Tuning an antibody Fv against rubredoxin

The target is rubredoxin from Betaproteobacteria: MSDPGKKTLGAAGSETRSEGGGIGSGTDHGILGGAGPKMECGVCWQVYDPELGDEVWQIPPGTPFAALPPHWSCPHCSAQQERFLVLTE

The starting antibody Fv is: VH: QVQLVQSGAEVKKPGSSVKVSCKASGDTSRVPYISWVRQAPGQGLEWMGGINPVYDRKNYAPKFQDTVTITADKSTNTVYMEMRSLRSEDTAVYYCASQPYYDPDDPYSAPWGQGTLVTVSS VL: QSALTQPASVSGSPGQSITISCTGTSSDNIGLLIVSWYQQHPGKAPKLMIFDDSKRPSGVSNRFSGSKSGNTASLTISGLQVEDEADYYCSSRVISPPHAVFGGGTKLTVL

This is the structural model for those sequences.
Amino acid sequence: MSDPGKKTLGAAGSETRSEGGGIGSGTDHGILGGAGPKMECGVCWQVYDPELGDEVWQIPPGTPFAALPPHWSCPHCSAQQERFLVLTE
Amino acid sequence: QVQLVQSGAEVKKPGSSVKVSCKASGDTSRVPYISWVRQAPGQGLEWMGGINPVYDRKNYAPKFQDTVTITADKSTNTVYMEMRSLRSEDTAVYYCASQPYYDPDDPYSAPWGQGTLVTVSS
Amino acid sequence: QSALTQPASVSGSPGQSITISCTGTSSDNIGLLIVSWYQQHPGKAPKLMIFDDSKRPSGVSNRFSGSKSGNTASLTISGLQVEDEADYYCSSRVISPPHAVFGGGTKLTVL
């Protein structure tokens, strides 16, 4: 059962934007290096790296943060997506 | 579920270096982010830096960027904080601390090490 | 002083509720972002009491609650008990560069 792809980007300081909807969208137009910025959980400091995806939730490599299923949460501390902070170089 | 045990107290001369260890024990399948916090005598807490040992990502407070190096040895589940060019005002208790992580048996655990006193005196 | 402002001390009587404030600067990048609260008894390591603005770890009494509104976070302790006498520190994330800061600490006295 796929989520419809609603996105919640949030928390102070998060500026990531992606043109993604439901499962499978948004990942089609990024090369791995172009899948958007890394995101850091503001609660536990673990990193979501779009080039690697997320094995716990079976998120494939190349998935931008904005394209994550709406119910995805930090695999380490269960923090909600709006708690994630954009990592810039 | 994770416990943090630090190395023993150290006495150092100004200008020297110190390396404090923080060994994690318990379920290492979820290695938490470990931060370093110091507290000078009679003073408040000061965040120094931290490390994600699995992702090998390090963060430093700007004050410590040039004098502190944080490393990890995953084979021993040990994190190290090395501070160079010590001054007397670096006399403090140095703590390692886990960031919160979810564990079904002990949700949102965030233990601290016992602290390591580093005394810098000439 | 520190990037986060806390009162130096607060006091209350057993059974009362007290609130400790934590205020970020309104300038620059040092506003409140994902706040934690720590309790420290003399000679002991700090203990996490509140994280993610308002969540409690296992083993922390529901007498402790956290909230955040705008640039001010609050730790409220209801049903104050003598053992709550300790130093309390807030902390917040900072985005650029990524790190954290503590407030200056608040000594709670239970009279």

Antibody residues carry H: for the heavy chain or L: for the light chain, and target residues have no prefix. Numbering is sequential along each chain, rather than following an antibody scheme.

The site centers on the G42–C44 loop and the neighboring strand residue W45, against which H:Y33, H:W47, H:N59 and H:Q99 pack. Charges flank this patch: E40 pairs with H:R57 and L:R93, and R83, in a helix, pairs with L:D52 and L:D53. A second target loop, around H76, meets CDR-H3.

All structures and outcomes here are computed predictions, and none comes from an experiment. Each mutant is built on and compared with the reference, the best design so far.

1. What do H:Y55R and L:I34T do? Prediction: binding is weaker. In CDR-H2, H:Y55 lies against V47 and D49, while arginine keeps only V47 despite the nearby acid. In CDR-L1, threonine preserves the packing of L:I34 on G42, V43 and R83 and adds a hydrogen bond to the G42 backbone. That bond may not repay the loss of aromatic and greasy surface.

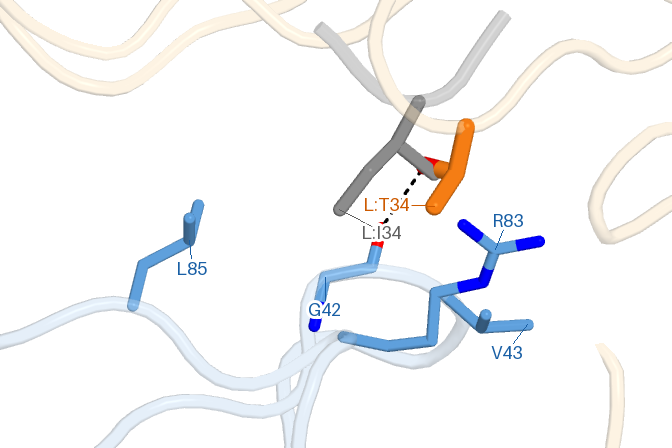
L:I34T beside G42, V43, R83 and L85, with the old side chain gray, the new one orange and target residues blue. Here and below, any dashes link polar atoms that lie close in one sampled model; the text follows the consensus of the predictions, so the two can differ.

2. How do H:P32H and L:P98R fare? Prediction: binding is improved. Both prolines only graze the target. In CDR-H1, the histidine packs on C44, Q46 and H76 and hydrogen-bonds to the C44 backbone. In CDR-L3, the arginine forms a salt bridge with E40, lies along W45 and L85, and bonds to the V86 backbone. H:Y101 also gains H76, while H:R30 loses its bond to P75. Longer polar side chains seem to fill unused space, though either could be responsible. Both are carried forward.

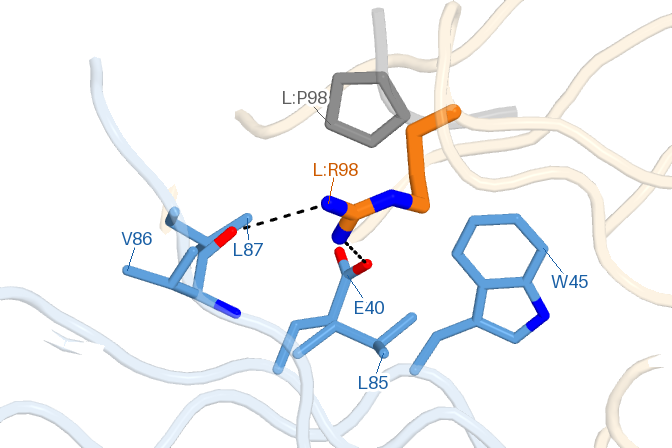
L:P98R with E40, W45, L85, V86 and L87.

3. What about H:Y101L with L:K55Y? Prediction: this mutant scores below the reference. H:Y101, in CDR-H3, rests on H76, but leucine finds no lasting contact, and the neighboring H:Y102 loses its backbone bond to H76. In CDR-L2, L:K55 brushes S78 and A79, and tyrosine engages nothing. A looser hold on the H76 loop is a plausible cause.

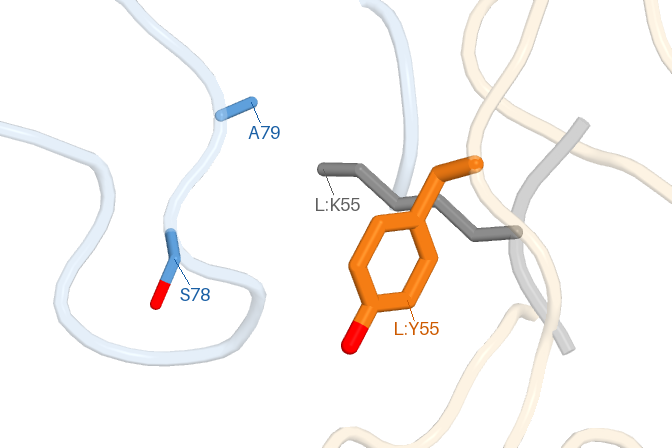
L:K55Y near S78 and A79.

4. What happens with H:R30K and L:R93I? Prediction: binding is essentially unchanged. The CDR-H1 lysine gives up a backbone bond to H76. In CDR-L3, isoleucine sheds the E40 salt bridge and the bonds to the C41 and G42 backbone, but still packs on G42 and W45 and adds L85. Nonpolar contact may suffice here, since H:R57 and L:R98 already pair with E40.

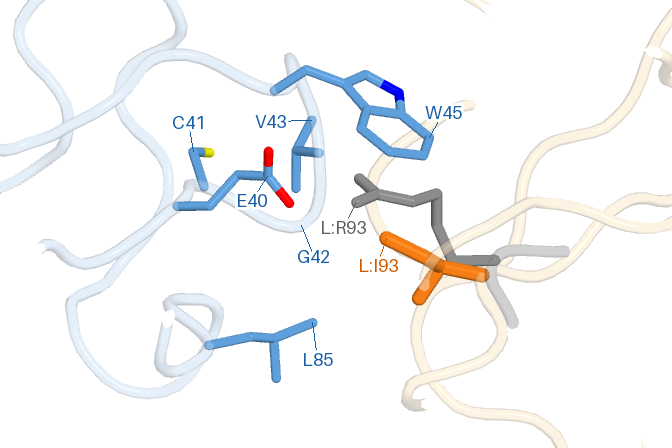
L:R93I among E40, G42, W45 and L85.

5. What is the effect of H:Q99W plus L:D52M? Prediction: binding is much weaker. Tryptophan in CDR-H3 keeps the glutamine's contact with C44 but loses W45. Methionine in CDR-L2 touches V43, C77, A79 and R83, yet cannot form the aspartate's salt bridge with R83, and L:F51 comes off V43. The extra packing apparently cannot cover these losses.

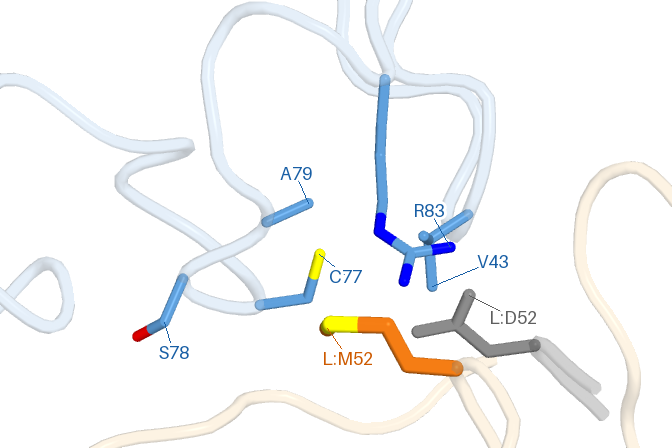
L:D52M with V43, C77, A79 and R83.

6. How does H:Y101T with L:I34N compare? Prediction: it is inferior by the score. Threonine still touches H76, though H:Y102 leaves C77. Asparagine keeps the isoleucine's contacts with G42 and V43 and hydrogen-bonds to the G42 backbone and R83. As in mutant 1, new hydrogen bonds bring no net gain, perhaps because both replaced residues offer more packing surface.

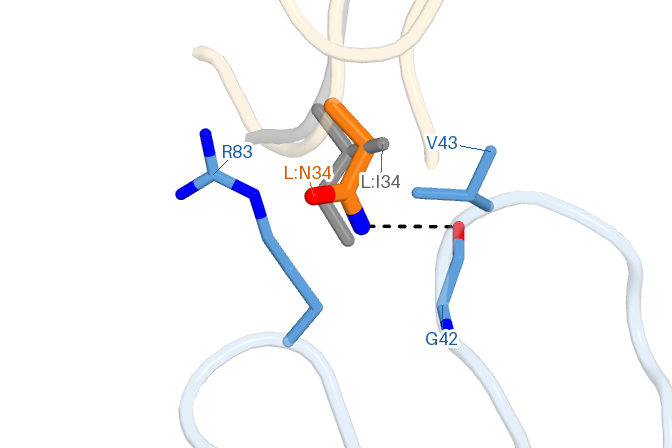
L:I34N beside G42, V43 and R83, with the old binder overlaid on the new pose.

7. What follows from L:F51W and L:R93Q? Prediction: binding is greatly reduced. The framework residue L:F51 packs on V43, as does the larger tryptophan. Glutamine retains only a bond to the G42 backbone, giving up E40, C41 and the packing on G42 and W45. The pose moves, and L:R98 trades its V86 bond for one to G42. Since mutant 4 does without this E40 bridge, lost packing or the bulkier ring is the likelier cause.

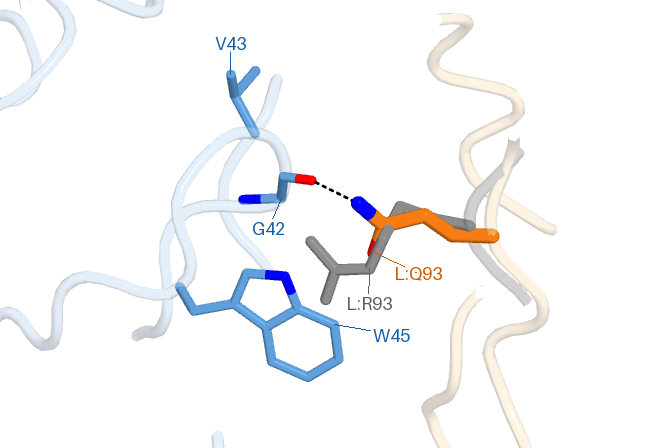
L:R93Q near G42, V43 and W45, with the old binder overlaid on the new pose.

8. What do H:Y55W and L:D52F do together? Prediction: they are severely damaging. The original residues contact V47 and D49 on one side of the site, and V43 and R83 on the other. The mutant cannot be placed on the target reliably, so there are no new contacts to interpret. Phenylalanine removes a charge partner for R83, and either ring could crowd the interface.

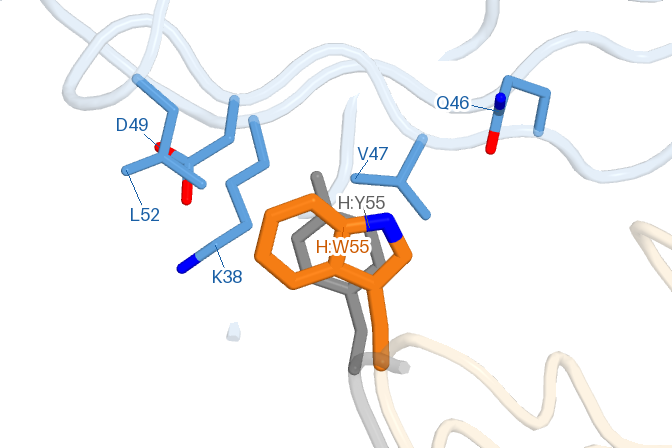
H:Y55W overlaid on the reference pose, near K38, Q46, V47, D49 and L52.

9. How about L:D52G with L:D53S? Prediction: the mutant scores far below the reference. Both salt bridges to R83 disappear. Glycine also leaves V43 and only skims H76, while serine holds nothing. The Fv repositions, H:H32 and H:Y101 come off H76, and H:Q99 comes off W45. This suggests that the acidic end of CDR-L2 helps orient the whole antibody.

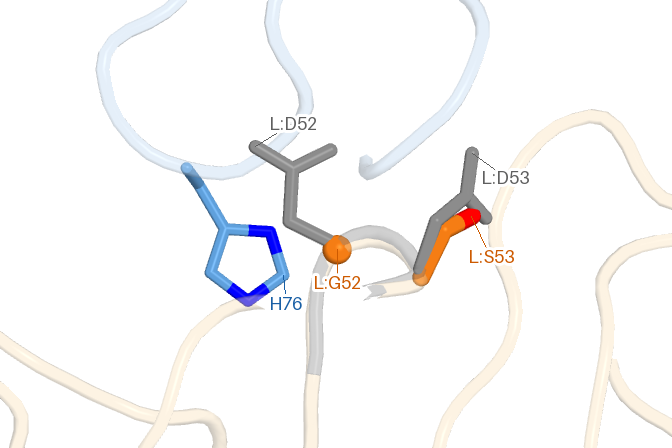
L:D52G and L:D53S with H76, the old binder overlaid on the new pose.

10. What happens when L:K55Y is paired with L:A100S? Prediction: the pair is tolerated, with no clear change. Tyrosine again loses the lysine's faint contact with S78 and A79, and serine in CDR-L3 grazes W45 just as alanine does. Both positions look peripheral, which points to H:Y101L as the likelier problem in mutant 3.

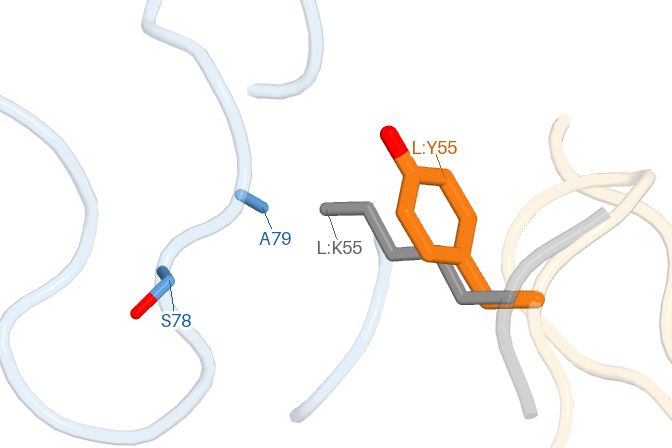
L:K55Y alongside S78 and A79.

11. Where do H:H32P and H:P100V lead? Prediction: binding is weaker. The restored proline packs on C44 and Q46 but lacks the histidine's hydrogen bond and its reach to H76. In CDR-H3, H:P100 lightly touches C44, H76 and C77, whereas valine packs on V43. H:Y101 loses H76 and H:Y102 loses C77, so the heavy chain seems to release that loop, despite gaining bonds to V43 and Q46.

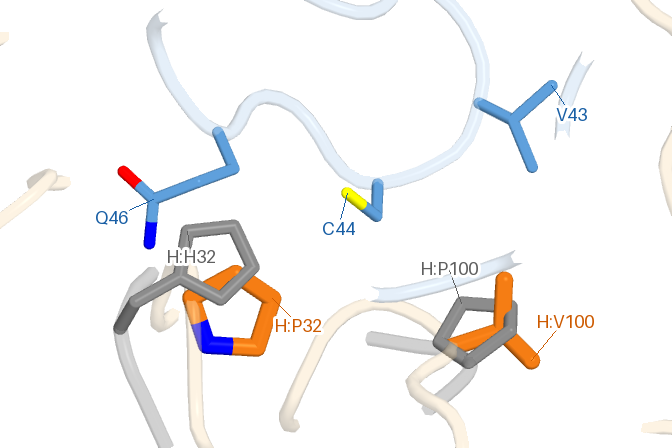
H:H32P and H:P100V with V43, C44 and Q46, the old binder overlaid on the new pose.

12. What comes of L:L33Q and L:R93L? Prediction: binding is stronger. In CDR-L1, L:L33 has no stable contact in the reference, and glutamine just reaches R83. Leucine at L:93 drops the arginine's salt bridge and hydrogen bonds but keeps its packing on G42 and W45. Elsewhere, L:I95 meets L85, L:K55 bonds to the S78 backbone and H:Y55 gains K38. A compact hydrophobe may let the interface settle, although the two mutations are not separated. Both join the reference.

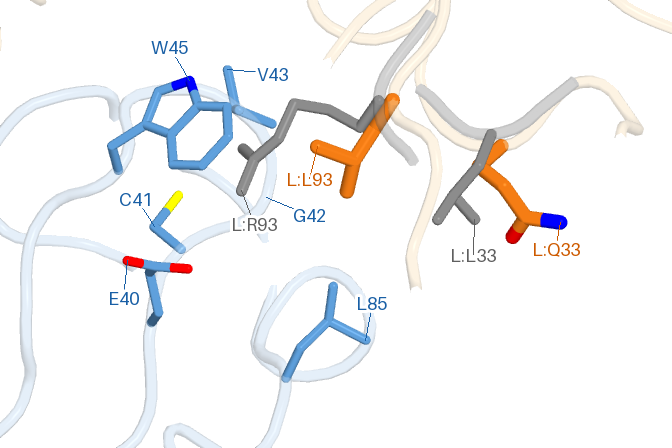
L:R93L and L:L33Q with E40, G42, W45 and L85.

13. What do H:Q99P and H:D106E change? Prediction: the mutant scores level with the reference. Proline preserves the glutamine's packing on C44 and W45, and neither acid at H:106 in CDR-H3 engages the target. The pose shifts, costing the H:Y101 contact with H76 and the H:Y102 contact with C77. It also separates L:K68 from the like-charged R83, which may compensate.

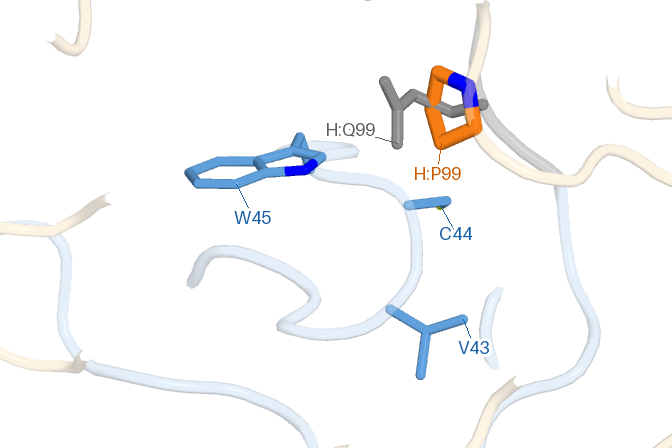
H:Q99P next to V43, C44 and W45.

14. How do H:R30T and L:D53P perform? Prediction: binding is about the same. Threonine keeps the backbone bond to H76, which needs no particular side chain. Proline gives up the L:D53 salt bridge and scarcely meets R83, while L:D52 keeps its bridge and adds packing there. Set beside mutant 9, this suggests that L:D52 is the more important aspartate.

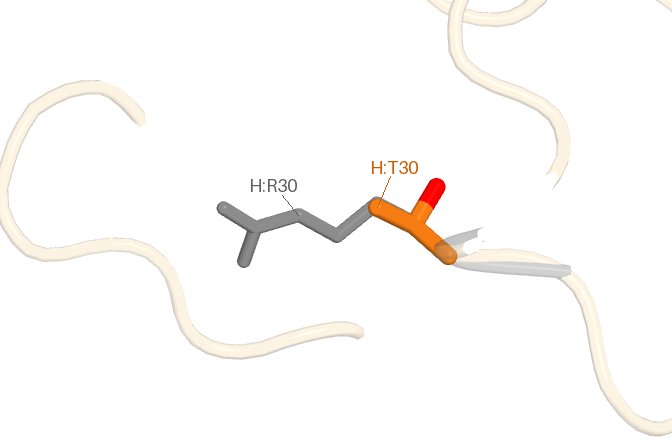
H:R30T with the old binder overlaid on the new pose and no target residue near enough to draw.

15. What do H:H32P and H:P100V do in the current reference? Prediction: binding is reduced again. Here H:H32 packs on Q46 and H76 and hydrogen-bonds to H76, while H:P100 packs on V43 and C44 and makes a backbone bond to H76. The new proline touches only C44 and Q46, and the valine only V43. The pose shifts and H:Y101 also leaves H76, supporting the idea that this loop needs a firm hold.

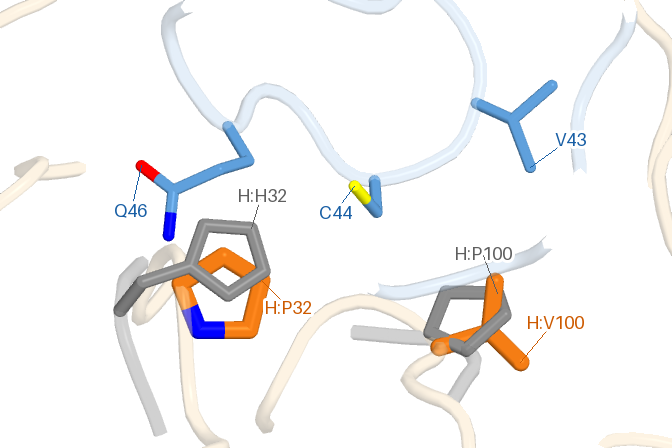
H:H32P and H:P100V near V43, C44 and Q46, with the old binder overlaid on the new pose.

16. And H:R57H with L:Q33E? Prediction: the pair is tolerated, without a gain. In CDR-H2, histidine stays against L87 but loses the arginine's salt bridges to E40 and E89. Glutamate, like glutamine, only brushes R83. The lost bridges may matter little because they are exposed to water, or because L:R98 still serves E40.

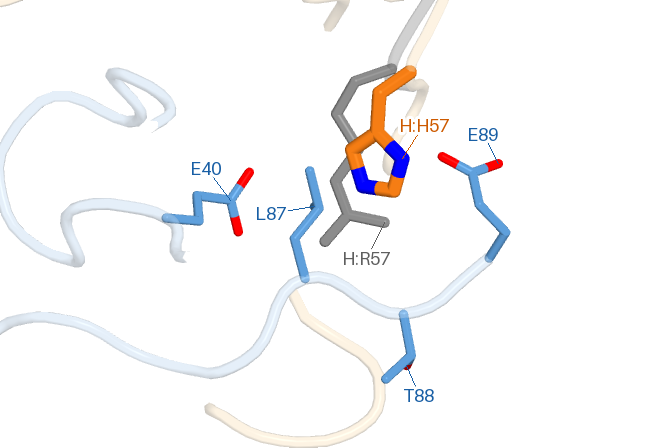
H:R57H with E40, L87 and E89.

17. What results from L:D52S and L:L93P? Prediction: the mutant is far inferior by the score. Serine stays on V43 but loses the R83 salt bridge. Proline gives up the leucine's contact with W45 and hardly reaches G42. H:Q99 also leaves W45, and L:R98 swaps its V86 bond for one to C41. Both the charge pairing and the central packing suffer, and either could explain the drop.

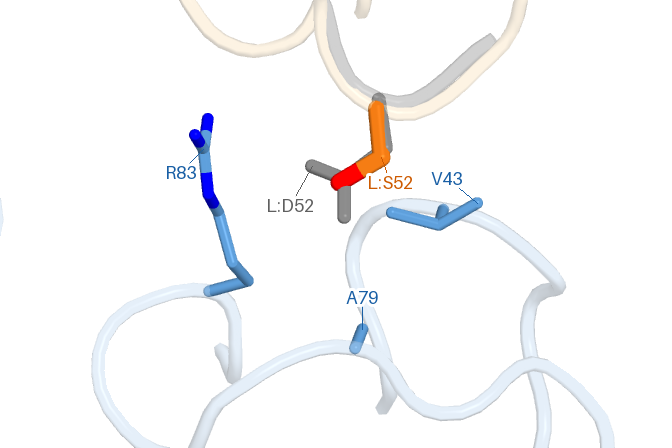
L:D52S beside V43, A79 and R83.

18. What is the outcome of L:I34E with L:D52E? Prediction: binding is much weaker. Both glutamates form salt bridges with R83, and L:E52 still packs on V43. However, L:E34 loses the isoleucine's V43 contact, the pose moves, and L:K55 loses its bond to S78. Charge pairing alone is evidently not enough. The longer acid may fit poorly at L:52, or a charge may be costly in place of L:I34.

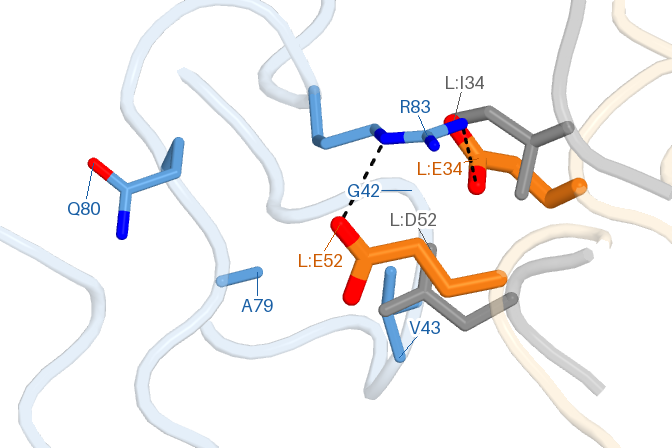
L:I34E and L:D52E with G42, V43, A79, Q80 and R83.

The best design is mutant 12, which carries H:P32H, L:L33Q, L:R93L and L:P98R. It scores far above the starting Fv, and its interface is predicted with confidence.

Its sequence is: VH: QVQLVQSGAEVKKPGSSVKVSCKASGDTSRVHYISWVRQAPGQGLEWMGGINPVYDRKNYAPKFQDTVTITADKSTNTVYMEMRSLRSEDTAVYYCASQPYYDPDDPYSAPWGQGTLVTVSS VL: QSALTQPASVSGSPGQSITISCTGTSSDNIGLQIVSWYQQHPGKAPKLMIFDDSKRPSGVSNRFSGSKSGNTASLTISGLQVEDEADYYCSSLVISPRHAVFGGGTKLTVL

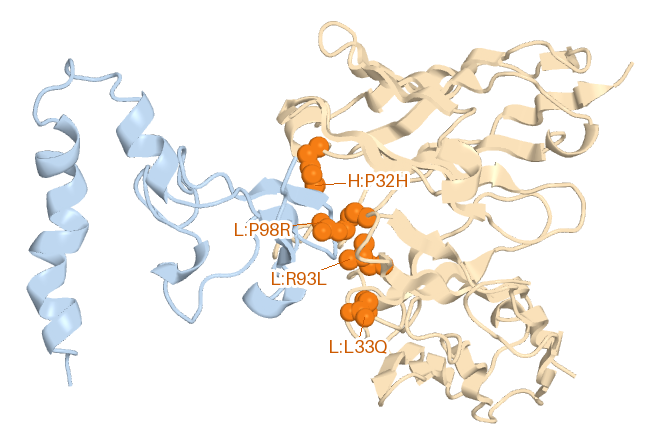
The final complex, with the target pale blue, the binder pale orange and side chains that differ from the start as orange spheres.

What does this rubredoxin want from a binder? Because the mutations come in pairs, the preferences at single positions are inferences. The predictions favor close packing over G42, V43, C44 and W45: isoleucine at L:34, phenylalanine at L:51, an aliphatic residue such as leucine at L:93, and glutamine or proline at H:99, with H:Y33 and H:W47 against W45. They favor holding the H76 loop with H:H32, H:P100, H:Y101 and H:Y102, and covering V47 and D49 with H:Y55.

Two charged residues stand out in the models. L:R98 pairs with E40 while lying along W45 and L85. L:D52 pairs with R83, and every mutant that replaces it scores far lower, even with glutamate. The salt bridges from H:R57, L:D53 and the original L:R93 appear dispensable, and H:30, H:106, L:55 and L:100 tolerate the changes tried.

The predictions argue against replacing L:D52, putting polar residues at L:34, forcing larger rings into positions that already pack well, and trading snug packing for extra hydrogen bonds or salt bridges.